# Design review: a nanobody against holo-[acyl-carrier-protein] synthase

The site on this target, holo-[acyl-carrier-protein] synthase from a candidate division WOR-3 bacterium, mixes oily and charged chemistry. Its largely helical surface sets aliphatic and aromatic side chains among arginines, a lysine and a glutamate. A binder has to cover the nonpolar groups without stranding the charges beside them. All structures and outcomes here are computed, and none has been confirmed by experiment.

Target sequence: MTLFKMISVGVDIVSVRRISFLIEKYGNRFLERVYSKRERNYCNGKKDPPICFAGKFAAKEAVIKALSLKNVSLKNIEILNSDGAPFVVVNGEVINGVSISVSHERDFAVAVCAFIKEV

Starting nanobody: QVQLVESGGGLVRTGGSLRLSCAASGSSLRIKDMKWYRQAPGLQREWIATIEFDGETKYASSVEGRFTGSRENEETVYLYLNNLEPEDTAVYYCEVVDYLSGVSYWGQGTQVTVSS

Computed backbone of the complex, before any changes:
């Protein structure tokens, strides 16, 4: 029987304005529930942190869709960088075989996650 | 598509207690608040409690001290109705507010009837 490779894709779009609203309304209650300390440190070092947080939020949702994750807290889906390239950690485990791209347009962040698996 | 189901209503005597539940099936892992309202016959719908995304609660003055909300998980919240009075007779509704999509959803309601 021939082995096939399948691509699972997840995409998500997030309003930066709505992320800003949640940060303003709930502050650290929101940030600490959704983002790991590493992610918060990274985004808080950016010129416009809400844009960074929105991008990571969209990426987390894209990962959930691409990997069909169930019952995983957003905080435990980490979107991190190594040498400028994004990588994904889920529940402390680096996930291989995923590619993530994030794009920003003034009010929106869009993320795509592609996952290649053998069937 | 999110669907909300309230349950736990019923007939109870004055001074009695009930536990209502609101379950949001088909929901995402997104940040959402779950709110309770009630509507007595001939009156406008009244906000009574909010269970926020992290489990923090807020109450209307009319029920504070008697009603207690809690979040079981991201899909399900409870409302404990204690020391019920005939004036608490109403249909109790749950609303889910999803701040990231900007959409809210409503359940069909559950009847609570308090007899003297």
């Amino acid at each position: 029987m021939t082995l096939f490779k399948m691509i699972s894709v997840g995409v998500d779009i997030v309003s930066v304005r709505r992320i800003s609203f949640l940060i303003e309304k709930y502050g650290n209650r929101f940030l600490e529930r959704v983002y790991s300390k590493r992610e918060r440190n990274y985004c808080n070092g950016k010129k416009d942190p809400p844009i960074c947080f929105a991008g990571k939020f969209a990426a987390k949702e894209a990962v959930i869709k691409a990997l069909s994750l169930k019952n995983v807290s957003l905080k435990n889906i980490e979107i991190l960088n190594s040498d400028g390239a994004p990588f994904v950690v889920v529940n402390g485990e680096v996930i291989n075989g995923v590619s993530i791209s994030v794009s920003h347009e003034r009010d929106f962040a869009v993320a795509v996650c592609a996952f290649i698996k053998e069937v | 598509q999110v669907q909300l189901v309230e349950s736990g209503g019923g007939l109870v005597r004055t001074g009695g207690s009930l536990r209502l539940s609101c379950a949001a099936s088909g929901s995402s892992l997104r940040i959402k608040d779950m709110k309770w309202y009630r509507q007595a016959p001939g009156l406008q719908r009244e906000w009574i409690a909010t269970i926020e995304f992290d489990g923090e609660t807020k109450y209307a003055s009319s029920v504070e001290g008697r009603f207690t909300g809690s979040r079981e998980n991201e899909e399900t919240v409870y409302l404990y109705l204690n020391n019920l009075e005939p004036e608490d007779t109403a249909v109790y509704y749950c609303e889910v507010v999803d701040y990231l999509s900007g959409v809210s959803y409503w359940g069909q309601g559950t009847q609570v009837t308090v007899s003297s």

Residues are numbered sequentially along each chain, without an antibody numbering scheme. In the starting model, the binder's Ile31 (CDR1), Phe53 (CDR2), Tyr99 and Leu100 (both CDR3) supply most of the nonpolar contact, while acidic CDR2 residues face the target's Arg29. Each candidate is compared with the parent sequence, meaning the best design up to that point. Every swap is in the binder.

Candidate 1. L29E, I31F and D33T, all in CDR1, give a large predicted loss. In the parent, Ile31 rests against the target's Leu22, Phe30 and Val34, Asp33 hydrogen-bonds to target Tyr26, and Leu29 has no steady contact. A phenyl ring may crowd the space that isoleucine fills, but the candidate has no reliable pose in which to check this.

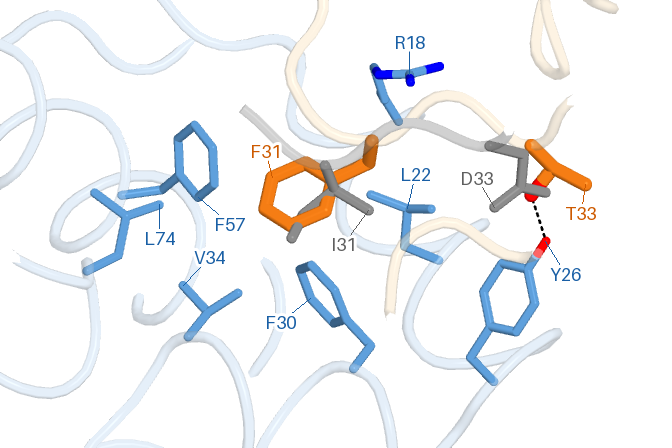
I31F and D33T near the target's Leu22, Tyr26, Phe30 and Val34, with old side chains gray, new ones orange and target residues blue. The close-ups each come from a single predicted structure, whose polar contacts are dashed; some don't hold up in repeat predictions, and the text doesn't count them.

Candidate 2. With L29M and D33A, predicted affinity decreases. Alanine cannot make the hydrogen bond that binder Asp33 forms with target Tyr26, and methionine could alter how CDR1 folds. The model cannot place this candidate with confidence, so both explanations are tentative.

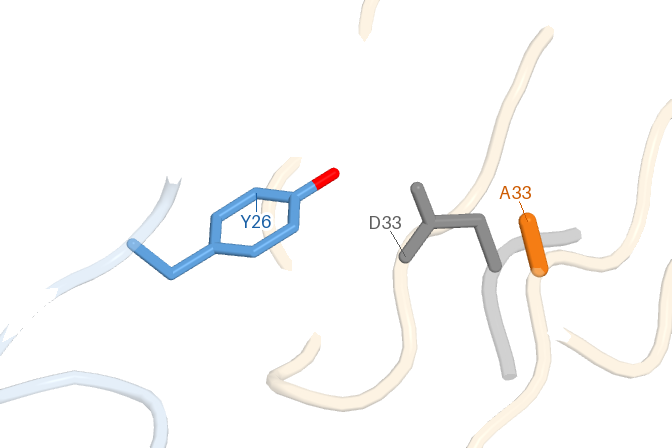
D33A beside the target's Tyr26.

Candidate 3. E52D and F53Y make the modelled interaction much weaker. The parent's Glu52 forms a salt bridge with target Arg29, and its Phe53 nestles among the target's Tyr26, Arg29, Phe30 and Arg33. No dependable pose emerges. The swaps look conservative, but aspartate shortens the acid's reach and tyrosine adds a hydroxyl that needs room and a partner.

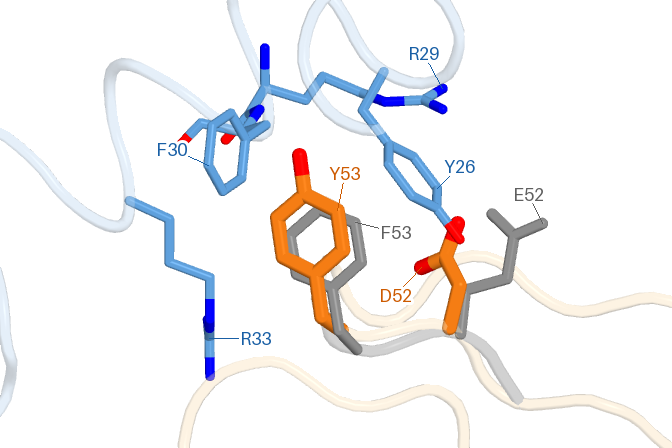
F53Y and E52D with the target's Tyr26, Arg29, Phe30 and Arg33.

Candidate 4. S101A and G102E, in CDR3, bring a predicted gain. Both original residues only graze target Arg18. Now Glu102 lies along that arginine and forms a salt bridge with it, binder Leu100 also gains contact with it, and Ala101 has no steady partner. Closer engagement of Arg18 may help, although neither swap can be credited alone. This becomes the parent sequence.

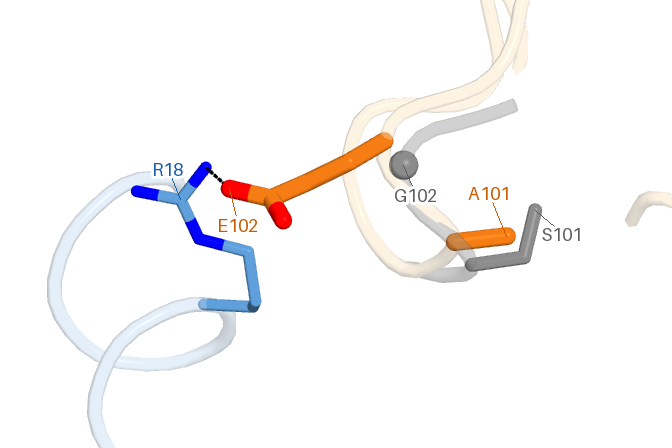
G102E and S101A next to the target's Arg18.

Candidate 5. For D33E, E52Y and Y99F, the predicted effect is strongly negative. The swaps lengthen the acid that bonds to target Tyr26, remove a charge paired with target Arg29, and take the hydroxyl off a ring lying against the target's Phe21, Leu22 and Lys25. The resulting placement is too uncertain to show which matters.

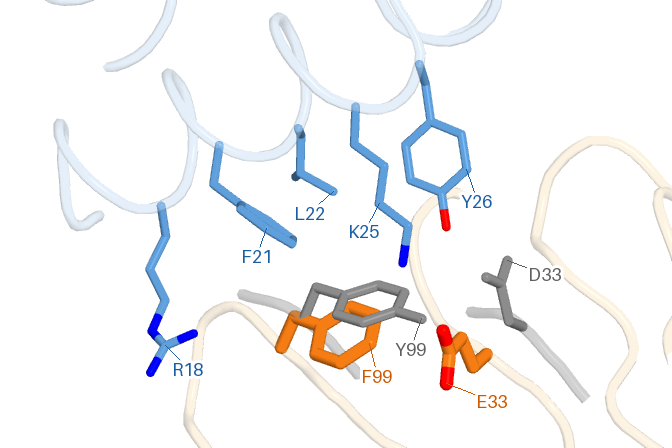
Y99F and D33E with the target's Phe21, Leu22, Lys25 and Tyr26.

Candidate 6. R30G, D54T and Y99F leave predicted affinity about the same. Gly30 gives up the salt bridge to target Glu61 and the contact with target Leu74. Thr54 trades its salt bridge to target Arg29 for packing against that residue and Tyr26. Phe99 stays on the target's Phe21 and Leu22 and makes a backbone hydrogen bond to Arg18. Elsewhere, the binder's Asp33 and Glu52 lose their polar links, while Ile31 reaches target Phe57 and the Phe53 backbone bonds to target Arg33. Several polar contacts thus appear replaceable when others compensate. The parent is retained.

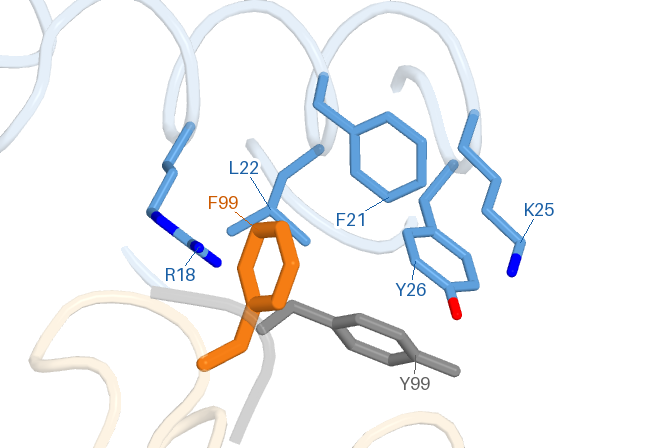
Y99F among the target's Arg18, Phe21, Leu22, Lys25 and Tyr26.

Candidate 7. Predicted affinity decreases sharply with R30Y, I31V and L100Q. The parent's Leu100 sits against the target's Arg18, Ile19, Leu22 and Phe57, a largely nonpolar setting that probably suits an amide poorly. Valine also trims the packing side chain at binder position 31, and tyrosine removes the charge facing target Glu61. The new contacts cannot be read reliably.

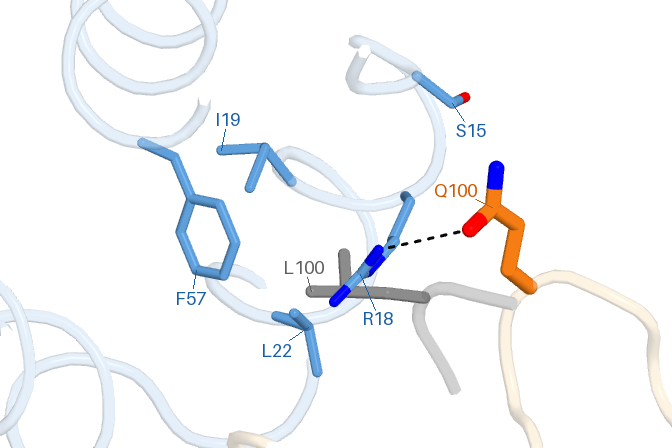
L100Q near the target's Arg18, Ile19, Leu22 and Phe57.

Candidate 8. D54Y and L100T produce a large predicted loss. Tyrosine replaces an acid paired with target Arg29, and threonine is shorter and more polar than the leucine that reaches target Ile19 and Phe57. No convincing complex is modelled. Since candidate 6 tolerates losing the Asp54 charge, suspicion falls on the ring's bulk or the loss of leucine.

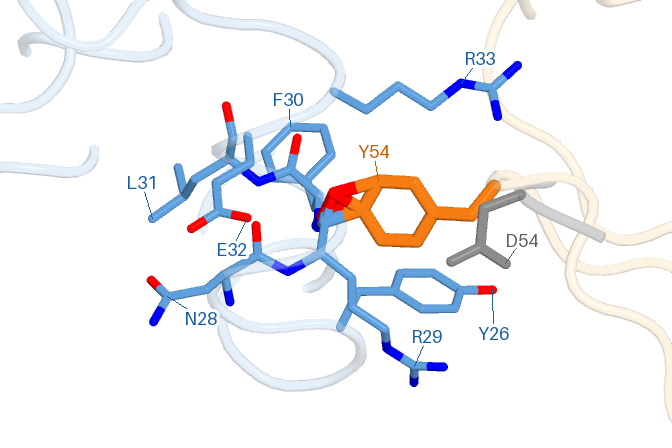
D54Y near the target's Tyr26, Arg29, Phe30 and Arg33.

Candidate 9. The modelled interaction gets far weaker with D54N and L100I. Asparagine keeps the size of binder Asp54 without its charge, and isoleucine keeps the nonpolar character of Leu100 but branches nearer the backbone. Even so, the binder finds no settled position. The patch around target Ile19 and Phe57 may select for shape as well as hydrophobicity.

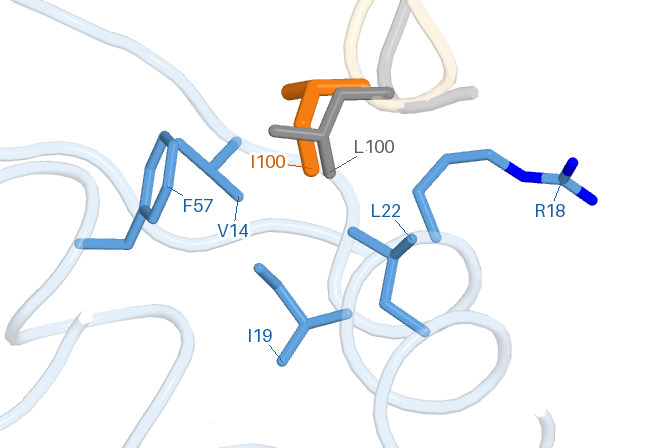
L100I with the target's Val14, Arg18, Ile19, Leu22 and Phe57.

Candidate 10. Y99F and E102P have a strongly negative predicted effect. Phe99 contacts the target's Leu22 and Tyr26, leaving Phe21 and Lys25, and its backbone bonds to Arg18. Pro102 loses the salt bridge to that arginine and hardly meets it. New contacts from binder Arg30 to target Ile64 and binder Ile31 to target Phe57 do not compensate. Because Y99F is tolerated in candidate 6, a plausible cause is proline constraining CDR3.

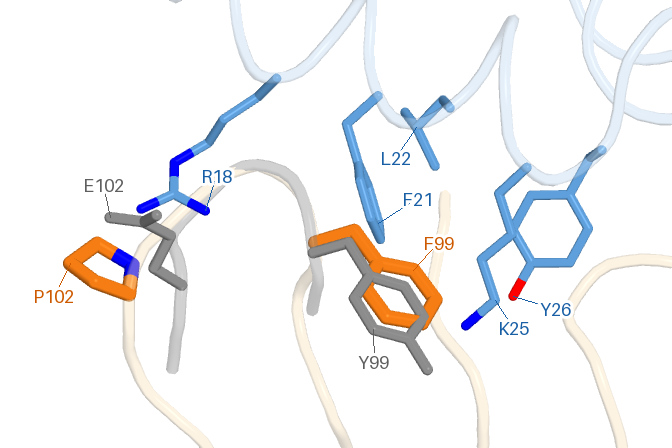
Y99F and E102P with the target's Arg18, Phe21, Leu22, Lys25 and Tyr26.

Candidate 11. D33N, F53M and L100F cause a steep decrease in predicted affinity. The acid facing target Tyr26 becomes neutral, the ring against target Phe30 becomes a flexible chain, and the leucine against target Ile19 becomes a larger ring. With no trustworthy pose, poor fit at the two packing positions is only an inference.

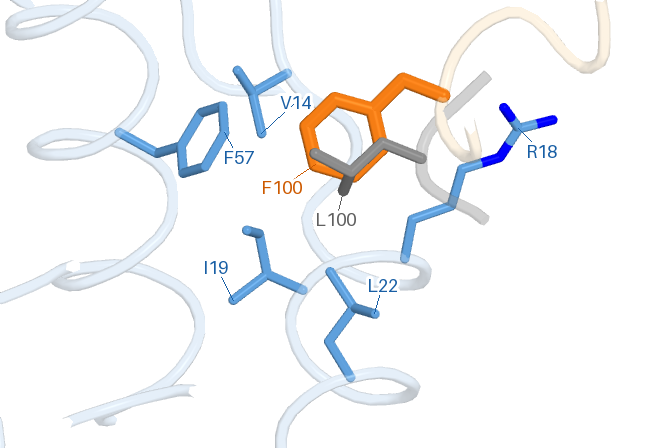
L100F near the target's Val14, Arg18, Ile19, Leu22 and Phe57.

Candidate 12. A large predicted loss follows R30N and F53D. Asparagine cannot keep the salt bridge to target Glu61. Aspartate might seem suited to the target's Arg29 and Arg33, but it gives up the ring that covers them along with Tyr26 and Phe30. That missing surface is the likelier problem, though the docking is uncertain.

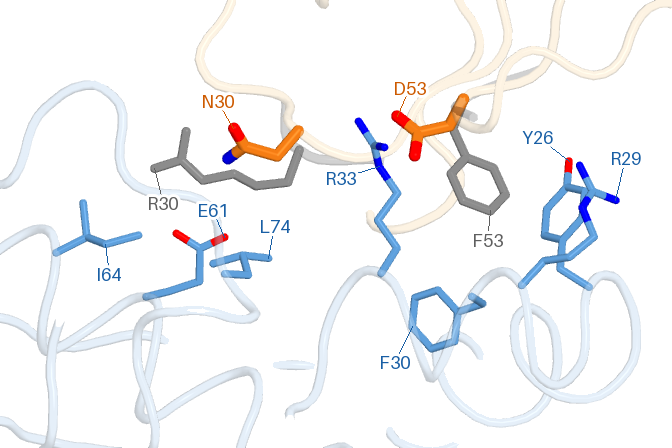
F53D and R30N laid onto the parent's pose, with the target's Tyr26, Arg29, Phe30, Arg33, Glu61 and Leu74.

Candidate 13. With F53Y and D54R, the modelled interaction weakens greatly. Arginine puts a positive charge where binder Asp54 pairs with target Arg29, and tyrosine again adds a hydroxyl to the ring beside target Phe30. The pose is unresolved. F53Y is shared with candidate 3, which makes it suspect, but it is not tested alone.

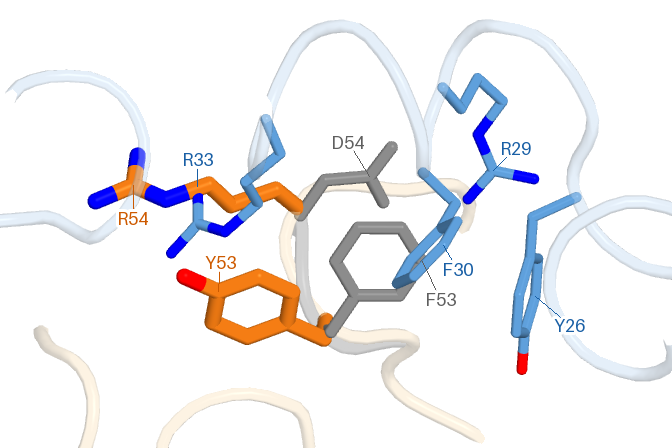
D54R and F53Y laid onto the parent's pose, beside the target's Tyr26, Arg29, Phe30 and Arg33.

Candidate 14. I31L, E56R and V97I increase predicted affinity. Leu31 keeps contact with target Val34 and exchanges Leu22 and Phe30 for Phe57. In CDR2, Arg56 still lies against target Arg29, but a salt bridge gives way to neighbouring like charges. Ile97, like the valine before it, has no steady contact, and the backbone of binder Leu100 gains a hydrogen bond to target Arg18. A better fit at position 31 could outweigh the charge penalty, though the swaps are not separated. All three enter the parent sequence.

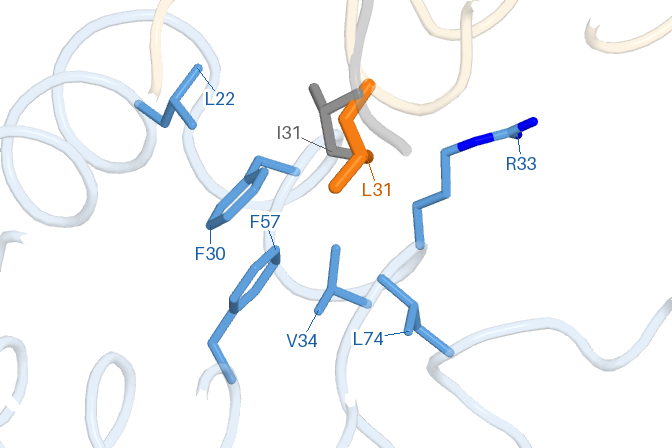
I31L among the target's Leu22, Phe30, Val34 and Phe57.

Candidate 15. The predicted effect of R56Q, Y99V and E102W is strongly negative. Glutamine removes the like charge near target Arg29, but valine is probably too small to cover the target's Phe21, Leu22 and Lys25 as Tyr99 does. Tryptophan adds bulk where the parent's Glu102 now pairs with target Arg17 and Arg18. The model offers no firm pose.

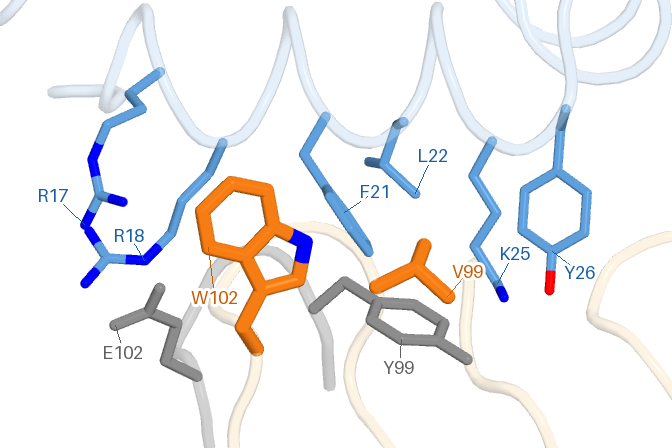
Y99V and E102W laid onto the parent's pose, with the target's Arg17, Arg18, Phe21, Leu22 and Lys25.

Candidate 16. R30H, E52V and D54S lower predicted affinity by a wide margin. They replace the side chains that form salt bridges with the target's Glu61 and Arg29, and no reliable complex results. Candidate 6 loses the same bridges without penalty, so charge alone does not explain this. These replacements may simply fail to supply compensating contacts.

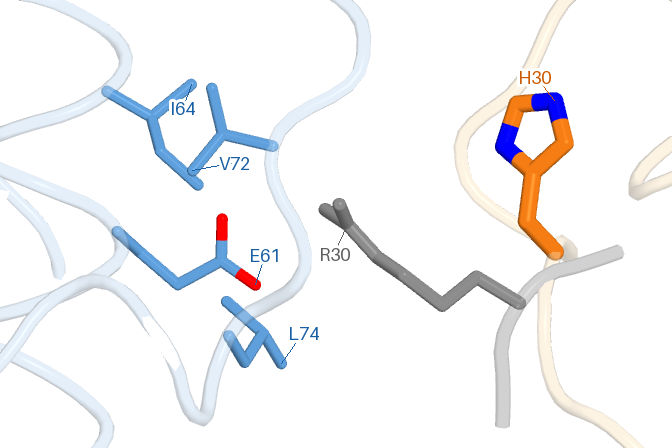
R30H laid onto the parent's pose, near the target's Glu61, Ile64, Val72 and Leu74.

Candidate 17. D54Q, Y99V and L100D lead to a large predicted loss. Glutamine neutralizes a partner of target Arg29, valine shrinks the cover over target Phe21, and aspartate brings charge to the leucine's place against target Ile19, Leu22 and Phe57. Burying that charge would probably be costly even with target Arg18 nearby, but the binder's placement is uncertain.

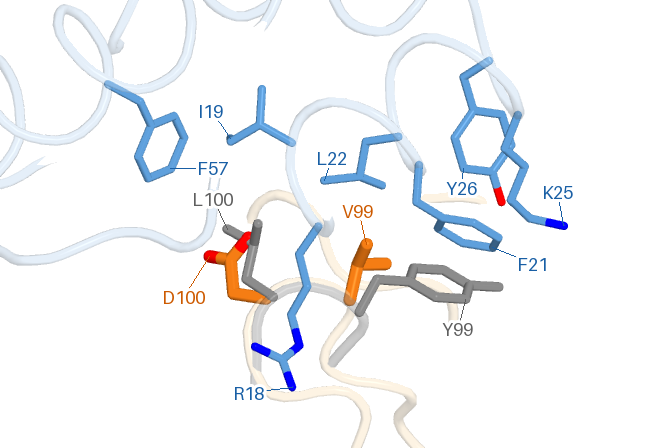
L100D and Y99V laid onto the parent's pose, with the target's Arg18, Ile19, Phe21, Leu22 and Phe57.

Candidate 18. With R56Y and E102G, the modelled interaction gets stronger. Tyr56 only brushes target Arg29 and removes the like charge there. Gly102 gives up the salt bridges to target Arg17 and Arg18, so these are evidently dispensable in this background. Relief of repulsion or a more flexible CDR3 could account for the gain, as the new residues add no contacts that explain it. Both swaps pass into the parent sequence.

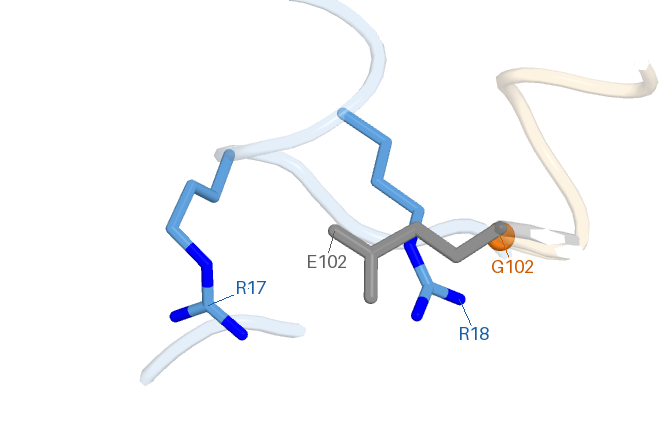
E102G beside the target's Arg17 and Arg18.

Candidate 19. L31I and Y56E, which restore two starting residues, decrease predicted affinity sharply. Ile31 moves from the target's Val34 and Phe57 to Leu22 and Phe30. Glu56 lies against target Arg29 without forming a salt bridge, and binder Asp54 loses contact with target Arg33. The result fits a preference for leucine at position 31, as candidate 14 suggests, but position 56 changes both times.

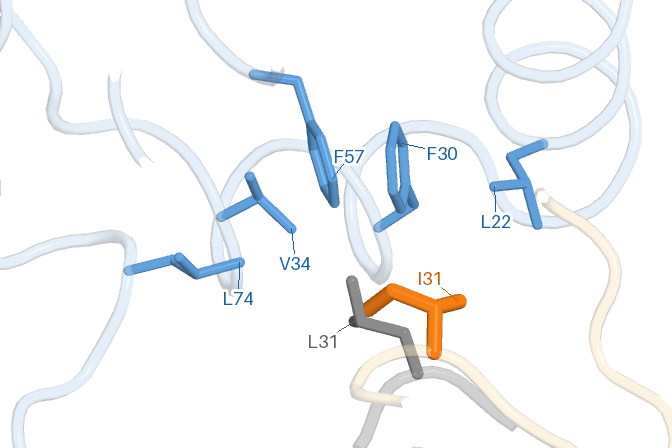
L31I among the target's Leu22, Phe30, Val34 and Phe57.

The best design overall is candidate 18, which carries I31L, E56Y, V97I and S101A relative to the start, with position 102 back at glycine. Its modelled interface is confident, and its predicted affinity is far above that of the starting nanobody.

Final sequence: QVQLVESGGGLVRTGGSLRLSCAASGSSLRLKDMKWYRQAPGLQREWIATIEFDGYTKYASSVEGRFTGSRENEETVYLYLNNLEPEDTAVYYCEVIDYLAGVSYWGQGTQVTVSS

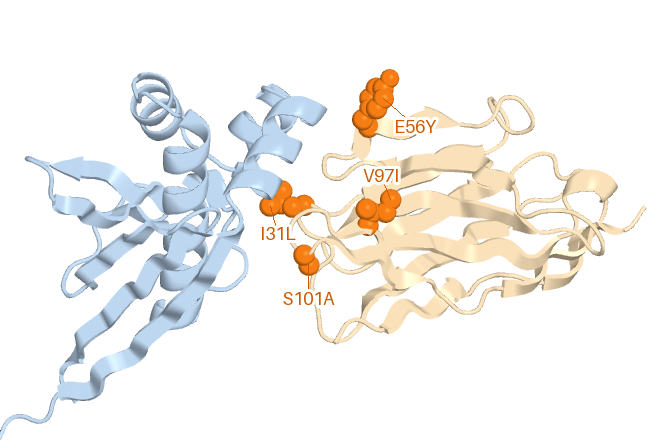
The whole final complex, with the target pale blue, the binder pale orange and the side chains that differ from the start as orange spheres.

For this target, the predictions favor a closely fitted nonpolar core. The binder's Phe53 covers the target's Tyr26, Arg29, Phe30 and Arg33, and its Leu100 meets Arg18, Ile19, Leu22 and Phe57. Every candidate that changes either has a large predicted loss, even with tyrosine at 53 or isoleucine at 100, although other swaps always come with them. The models also favor leucine at binder position 31, against target Val34 and Phe57, and an aromatic ring at 99, over target Phe21 and Leu22.

Around this core, the best model pairs binder Arg30 with target Glu61, binder Asp33 with target Tyr26, and binder Glu52 and Asp54 with target Arg29. These are worth keeping by default, though they can be traded for other contacts. Salt bridges from binder positions 56 and 102 appear unnecessary, and the best design has tyrosine and glycine there. The predictions argue against polar, charged or reshaped side chains at 53 and 100, valine at 99 and proline at 102, with the caution that each is seen only in combination with other swaps.